Student: How does a binder grip a site where acidic side chains lie among greasy ones, when covering grease pays but pulling a charge out of water costs? The target is a GIY-YIG nuclease family protein from Chromatiales, possibly just one domain, and the binder is a nanobody.

Target: MAYYIFSITSDKKLTFLDEIVNYREARTATRSLRTDQPADTSDVIKMTFAKSQKEAEKLLTMEREPRPIGEEF

Starting nanobody: QVQLVESGGGSVQAGGSLRLSCAASGNIDSVNAMGWFRQAPGKEREGVAALILGSPFRYYADSVKGRFTVSLDNAKNTVYLQMNSLKPEDTALYYCAAGRSFYGWLRGQGDNLLYWGQGTQVTVSA

Predicted starting complex, target first:
Amino acid sequence: MAYYIFSITSDKKLTFLDEIVNYREARTATRSLRTDQPADTSDVIKMTFAKSQKEAEKLLTMEREPRPIGEEF
Amino acid sequence: QVQLVESGGGSVQAGGSLRLSCAASGNIDSVNAMGWFRQAPGKEREGVAALILGSPFRYYADSVKGRFTVSLDNAKNTVYLQMNSLKPEDTALYYCAAGRSFYGWLRGQGDNLLYWGQGTQVTVSA
């Protein structure tokens, strides 16, 4: 489990920025990255807590969609 | 396993310029951050500059802002440090570092998750 920090474009492309276990350090890193963004950017920087980078990517691109039907064992 | 090879160090008078290079090879698929640390005699190692691959983000220590520029040549997997307006206080052994996380530069001394080069000496005389 860690905090994953991504840059997200307006068309939902993700760029991995960092992976940090400690919440306060992750928040500090996120604020630092936001401060250094170009003034005219539409990109947003977000952090999310997840088990893996792949899970974090799913969480950050997830819109309010129904759960997939057909998940089966 | 990542290998980092630095070059470009040397001696220069105050006010001068140097450009350091660091070529990365090996299993670089996991590398997401690259940059530079330095260590002067009797001082702790400190982060100097870093970049995040695929991002315009650049980190600079306050002491080098406006004088140093970090850049990347993706085709060569090579990171550069352009050092302008050099001061005697910039004298140090400069290390290239690479890894998954850039936070070691914010922490100041790096971390044990980074791969390290052997260092290249920069000496700035008054």

Tutor: The site spans a strand, including target Phe16 to Ile20, and a helix, including Glu25 to Asp36. Numbering is sequential along each chain, with no antibody scheme. All structures and outcomes here are computed, and none is measured.

Student: The first round is Leu106→Lys in the binder's CDR3 loop, where leucine rests against target Ala29. How does it fare?

Tutor: It ranks higher and becomes the baseline. The pose shifts, and lysine forms a salt bridge with target Asp36 and hydrogen bonds to Ser32 and Thr35. Its long, charged side chain probably suits this polar end of the helix.

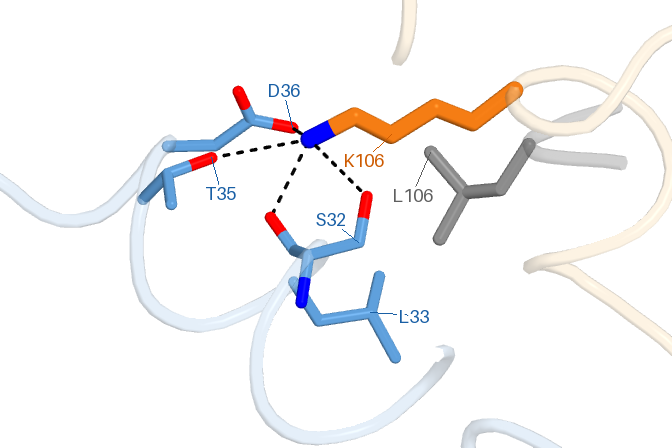
Leu106→Lys near target Ser32, Thr35 and Asp36, with the old side chain gray, the new one orange and target residues blue. Here and below, any dashes link polar atoms that lie close in one sampled model; the description keeps to bonds found in a majority of the models.

Student: What about Phe57→Tyr, Gly104→Tyr and Asp111→Ser together? Phe57, in CDR2, contacts target Ser7, Thr15 and Leu17. In CDR3, Gly104 grazes target Asp18, and Asp111 has no lasting contact.

Tutor: The combination ranks lower. Tyr57 lies against target Leu17, Leu33, Gln37 and Ile45, while the other two make no stable contact. Hydrogen bonds to the target's Phe16, Leu17 and Thr35 disappear, which may explain the drop, but no one mutation can be blamed.

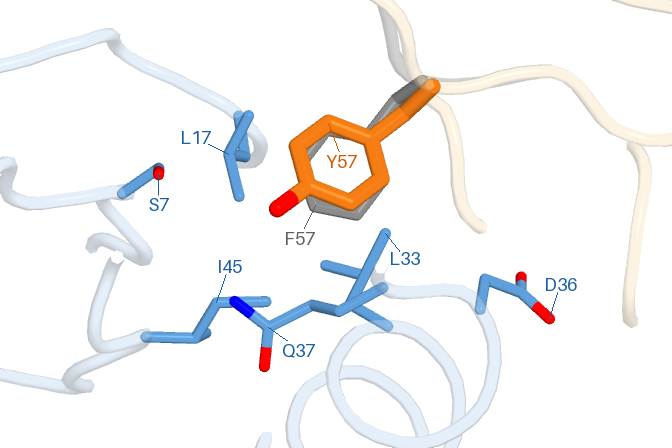
Phe57→Tyr among target Leu17, Leu33, Gln37 and Ile45.

Student: And Phe102→Arg in CDR3? The phenylalanine touches target Leu17 and Leu33, and its backbone bonds to Leu17.

Tutor: That is inferior by the score. Arginine keeps Leu33 and pairs with target Asp36, but the pose moves and binder Lys106 loses its bond to the Ser32 backbone. The new salt bridge apparently cannot make up for a ring against leucine.

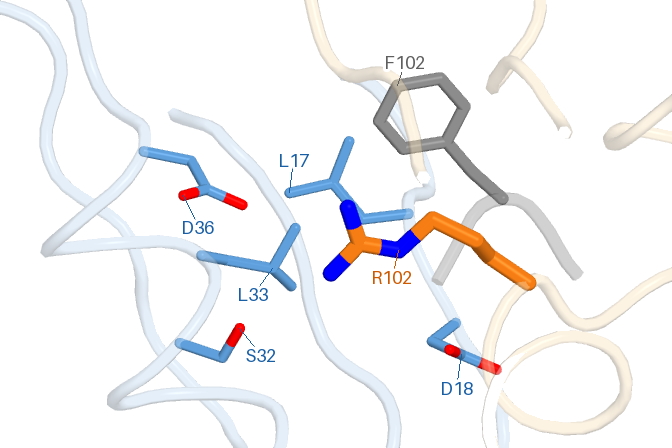
Phe102→Arg near target Leu17, Leu33 and Asp36.

Student: What happens with Gly104→Tyr alone, at the position that grazes target Asp18?

Tutor: It ranks higher and is carried forward. The tyrosine has no consistent contact, but the pose shifts, bringing binder Phe57 onto target Leu33, Asp36 and Gln37. Replacing a flexible glycine may restrain the loop. This also points to the other two mutations as the trouble in round two.

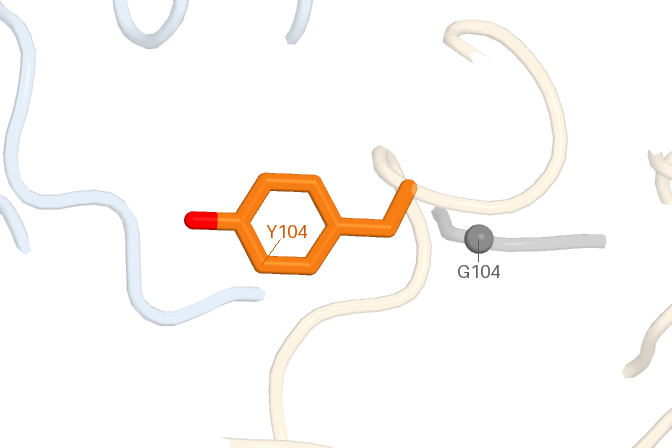
Gly104→Tyr, with no target residue close enough to draw.

Student: Next come Tyr103→Phe, Gln109→Ser and Leu114→Asp, all in CDR3. Tyr103 lies against target Ile20, Glu25, Thr28 and Ala29, with a backbone bond to Asp18. The others have no lasting contact.

Tutor: The trio is superior by the score, so all three stay. Phe103 keeps the same contacts, suggesting that the hydroxyl is dispensable, and the other two remain off the interface. The contacts don't explain the gain or say which mutation earns it.

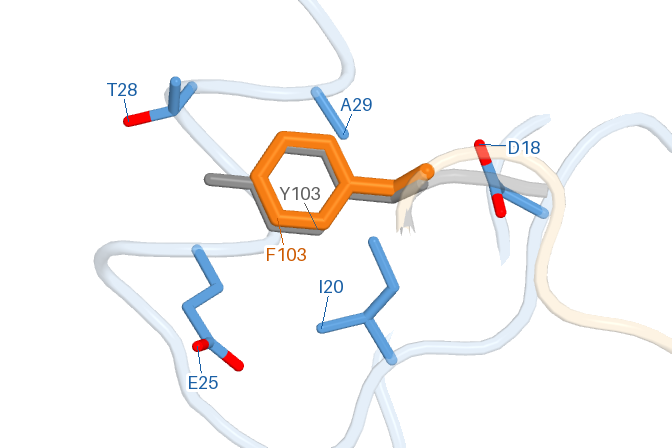
Tyr103→Phe beside target Ile20, Glu25, Thr28 and Ala29.

Student: Binder Gly108 has no regular target contact either. What does Gly108→Asp do?

Tutor: It ranks far lower. Aspartate finds no target partner, and neighbouring Arg107 loses its salt bridge to target Glu25. The loop may need glycine's flexibility here, or the added negative charge may be unwelcome near an acidic surface.

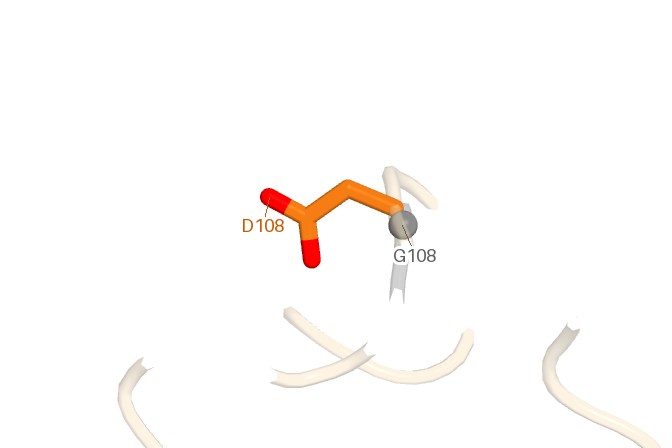
Gly108→Asp, with no target residue in drawing range.

Student: Consider Arg100→Ser, Phe102→Arg and Phe103→Arg in CDR3. Arg100 rests on target Phe16, pairs with Glu19 and hydrogen bonds to Gln53. Phe102 covers Leu33, Phe103 covers Ile20 and Ala29, and both backbones bond to Asp18.

Tutor: This is far inferior by the score, and no reliable binding arrangement is predicted. Losing a salt bridge and two rings at once plausibly removes the core of the interface, though their shares are unknown.

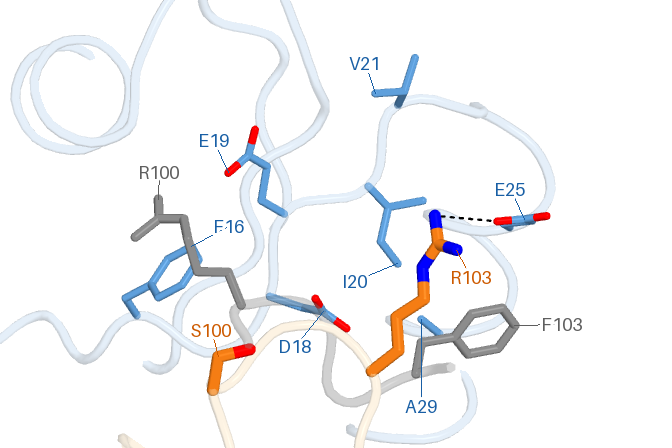
Phe103→Arg and Arg100→Ser near target Phe16, Glu19, Ile20 and Ala29.

Student: How about Leu53→Val and Arg58→Thr in CDR2, plus Asp111→Ser? None of these holds on to the target.

Tutor: The set ranks higher and becomes the baseline. The new residues make no stable contact either, and binder Arg107 even loses its bridge to target Glu25, so the contacts offer no explanation. That bridge does look optional, and Ser111 is tolerated here, leaving Tyr57 the likelier suspect in round two.

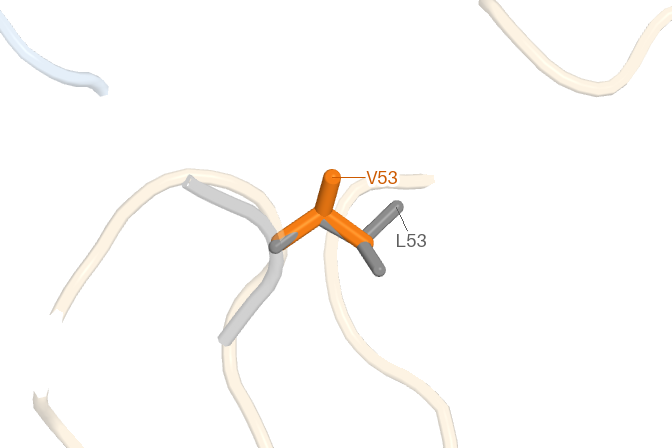
Leu53→Val, with no target residue near enough to show.

Student: What of Phe102→Ser, replacing the ring on target Leu33 at a position whose backbone bonds to Asp18?

Tutor: Serine ranks lower. It keeps that bond but leaves Leu33, and binder Phe103 loses its own backbone bond to Asp18. Together with the arginine result, this suggests that the position favors a large hydrophobic side chain.

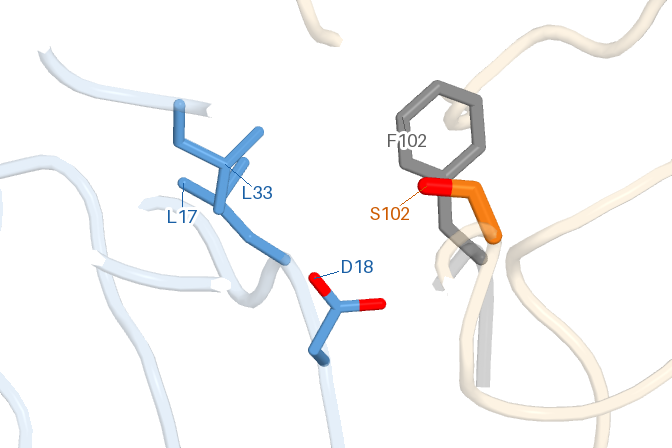
Phe102→Ser near target Leu17, Asp18 and Leu33.

Student: And Lys106→Met? The lysine bonds to target Ser32 and pairs with Asp36.

Tutor: The design ranks far lower. Methionine only brushes Ser32, and hydrogen bonds to the target backbone at Phe16 and Glu19 go too. Methionine has similar reach but no charge, so lysine's charged tip is probably what helps seat the loop.

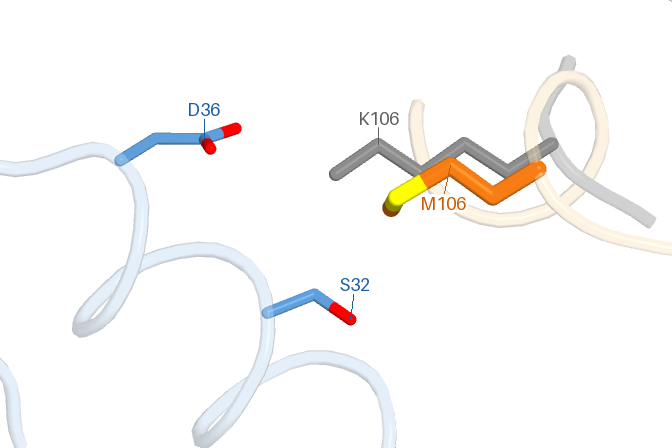
Lys106→Met beside target Ser32 and Asp36.

Student: Take Ile52→Val, Arg100→Gly and Phe102→Glu. Ile52, in CDR2, touches target Leu17, Arg100 engages Phe16, Glu19 and Gln53, and Phe102 covers Leu33.

Tutor: They rank far lower, and the predictions settle on no dependable pose. Glycine cannot form the Glu19 salt bridge, glutamate would put an acid near target Asp18, and valine offers less hydrophobic surface. Any of these could contribute.

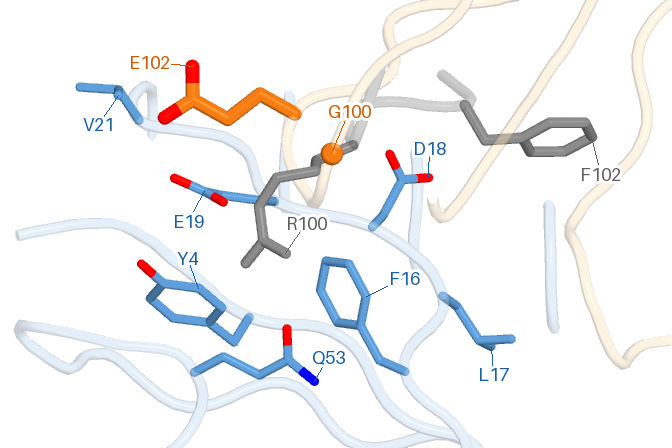
Arg100→Gly and Phe102→Glu, laid onto the earlier design's pose, near target Phe16, Asp18, Glu19 and Gln53.

Student: In the current baseline, binder Tyr104 lies against target Glu25 and hydrogen bonds to it. How does Tyr104→Glu compare?

Tutor: It is inferior by the score. Glutamate keeps no stable contact, although binder Arg107 regains its bridge to Glu25. Two carboxylates probably repel where tyrosine could donate a hydrogen bond.

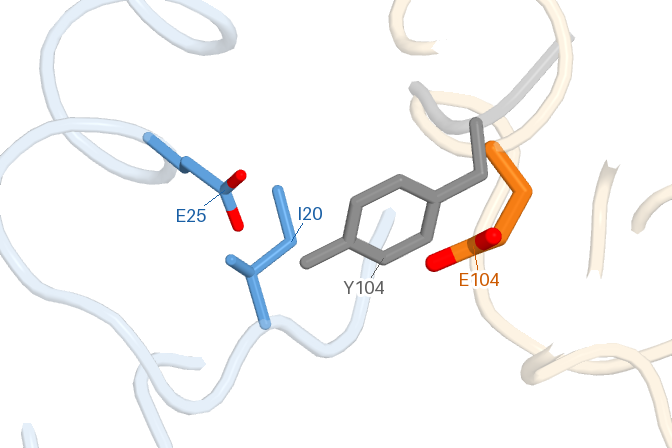
Tyr104→Glu near target Ile20 and Glu25.

Student: What about Ile52→Arg, Phe57→Tyr and Phe103→Tyr? Ile52 touches target Leu17, Phe57 covers Leu17, Leu33, Asp36 and Gln37, and Phe103 sits between Ile20 and the helix.

Tutor: That ranks far lower, with no trustworthy pose. Earlier baselines dock with Tyr103, and a variant with Tyr57 docks too, so suspicion falls on a charged arginine beside Leu17. The round doesn't isolate it, though.

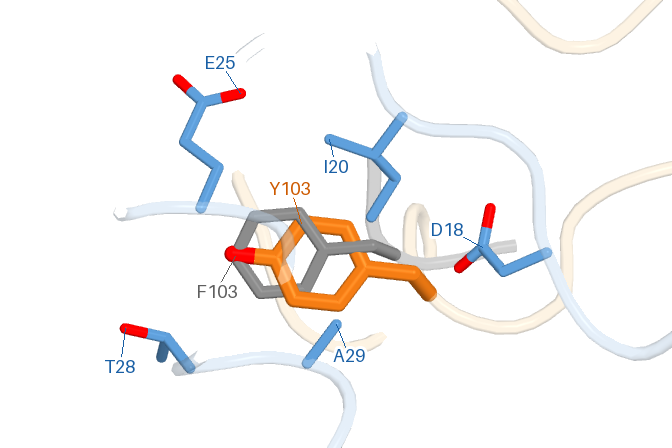
Phe103→Tyr with target Ile20, Glu25, Thr28 and Ala29.

Student: Suppose the mutations are Phe103→Tyr, Tyr104→Phe and Lys106→Arg. The originals respectively cover target Ile20 and Ala29, bond to Glu25, and engage Ser32 and Asp36.

Tutor: Conservative as they are, together they rank lower. Tyr103 keeps the same contacts, Phe104 hardly reaches Glu25, and Arg106 retains the Asp36 bridge without the Ser32 bond. The lost hydrogen bonds are a plausible cause, but the effects can't be separated.

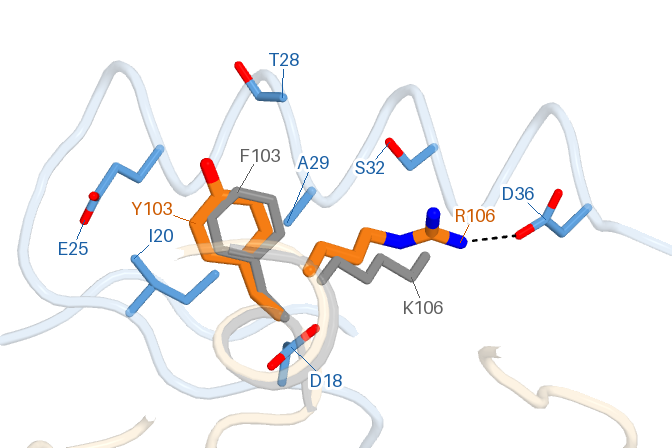
Phe103→Tyr and Lys106→Arg near target Ile20, Ala29, Ser32 and Asp36.

Student: And Phe103→Leu alone? The ring contacts target Ile20, Glu25, Thr28 and Ala29, and its backbone bonds to Asp18.

Tutor: Leucine is far inferior by the score. The pose shifts, leaving it against target Asp18 and Leu33 without the backbone bond, and binder Phe57 slips off Leu33 and Asp36. Hydrophobicity alone seems insufficient: a broad, flat ring probably fits better between strand and helix.

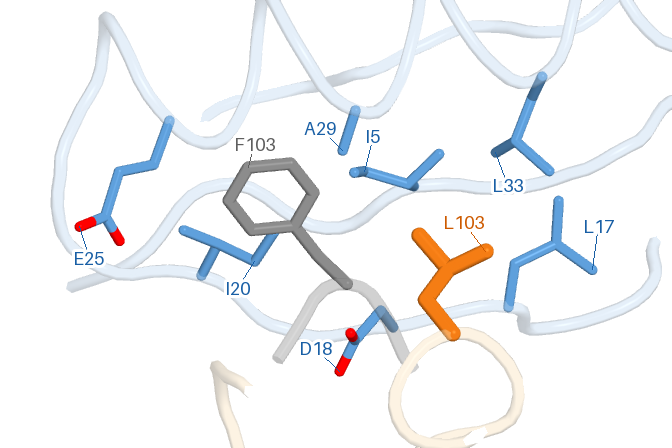
Phe103→Leu among target Asp18, Ile20, Ala29 and Leu33.

Student: How do Ser55→Gly, Arg107→Glu and Gly110→Val fare? Ser55, in CDR2, skims target Leu17, Arg107 skims Glu25 and Thr28, and Gly110 has no lasting contact.

Tutor: They rank far lower. Gly55 brushes target Thr15, the other two make no stable contact, and hydrogen bonds to the target backbone at Phe16 and Glu19 vanish. Repulsion from Glu25 or altered loop shapes could be responsible.

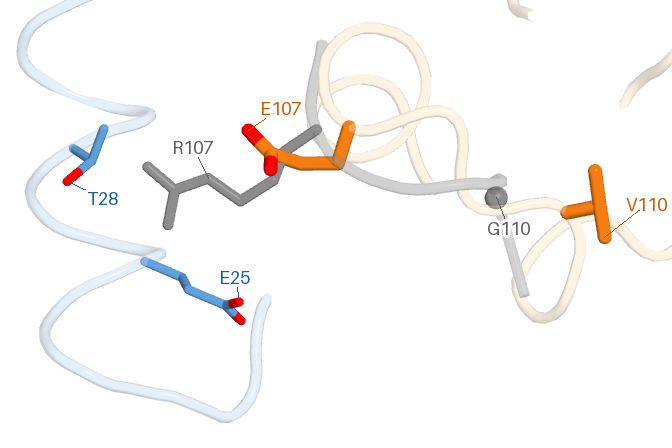
Arg107→Glu and Gly110→Val near target Glu25 and Thr28.

Student: What does Phe57→Met do, where the ring spans target Leu17, Leu33, Asp36 and Gln37?

Tutor: It ranks far lower. Methionine retains only Leu17, and binder Phe103 loses touch with target Glu25. A slender chain apparently cannot span strand and helix as the ring does.

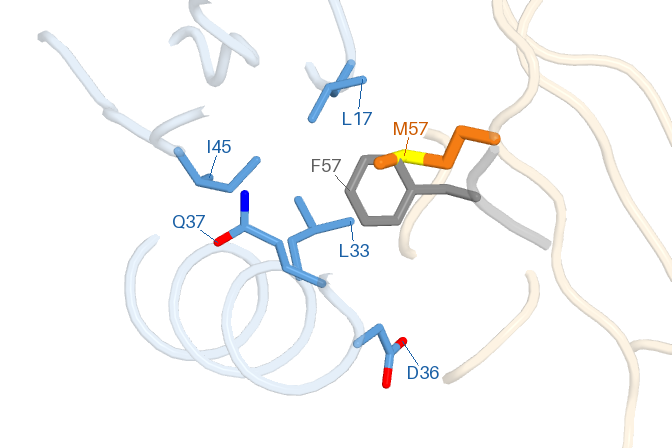
Phe57→Met near target Leu17, Leu33, Asp36 and Gln37.

Student: Which design comes out best overall?

Tutor: The baseline from round eight, which ranks far higher than the start and has a confidently predicted interface. It carries Leu53→Val, Arg58→Thr, Tyr103→Phe, Gly104→Tyr, Leu106→Lys, Gln109→Ser, Asp111→Ser and Leu114→Asp.

Final nanobody: QVQLVESGGGSVQAGGSLRLSCAASGNIDSVNAMGWFRQAPGKEREGVAALIVGSPFTYYADSVKGRFTVSLDNAKNTVYLQMNSLKPEDTALYYCAAGRSFFYWKRGSGSNLDYWGQGTQVTVSA

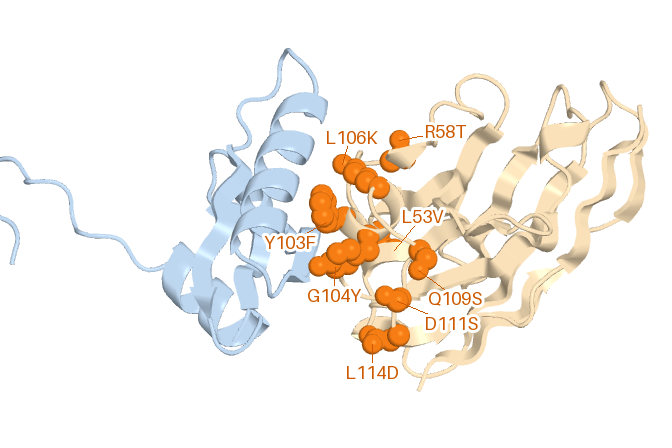
The final complex, with the target pale blue, the binder pale orange and side chains that differ from the start as orange spheres.

Student: So what does this target want from a binder?

Tutor: The predictions favor aromatic rings on its hydrophobic patches: binder Phe57 across target Leu17 and Leu33, Phe102 on Leu33, and Phe103 against Ile20 and Ala29. Binder Ile52 adds cover on Leu17, while Asn32 and residues 100 to 103 hydrogen bond along the target strand.

Around that core, they favor positive charges and hydrogen bond donors facing the acids: binder Lys106 for target Asp36 and Ser32, Tyr104 for Glu25, and Arg100 for Glu19, although Arg100 is only ever changed alongside other residues.

They argue against replacing the core rings with smaller or charged side chains, removing the charge at binder position 106, and putting acids at 104 or 108. Residues outside the interface matter too, so a lack of contacts doesn't make a position safe to change.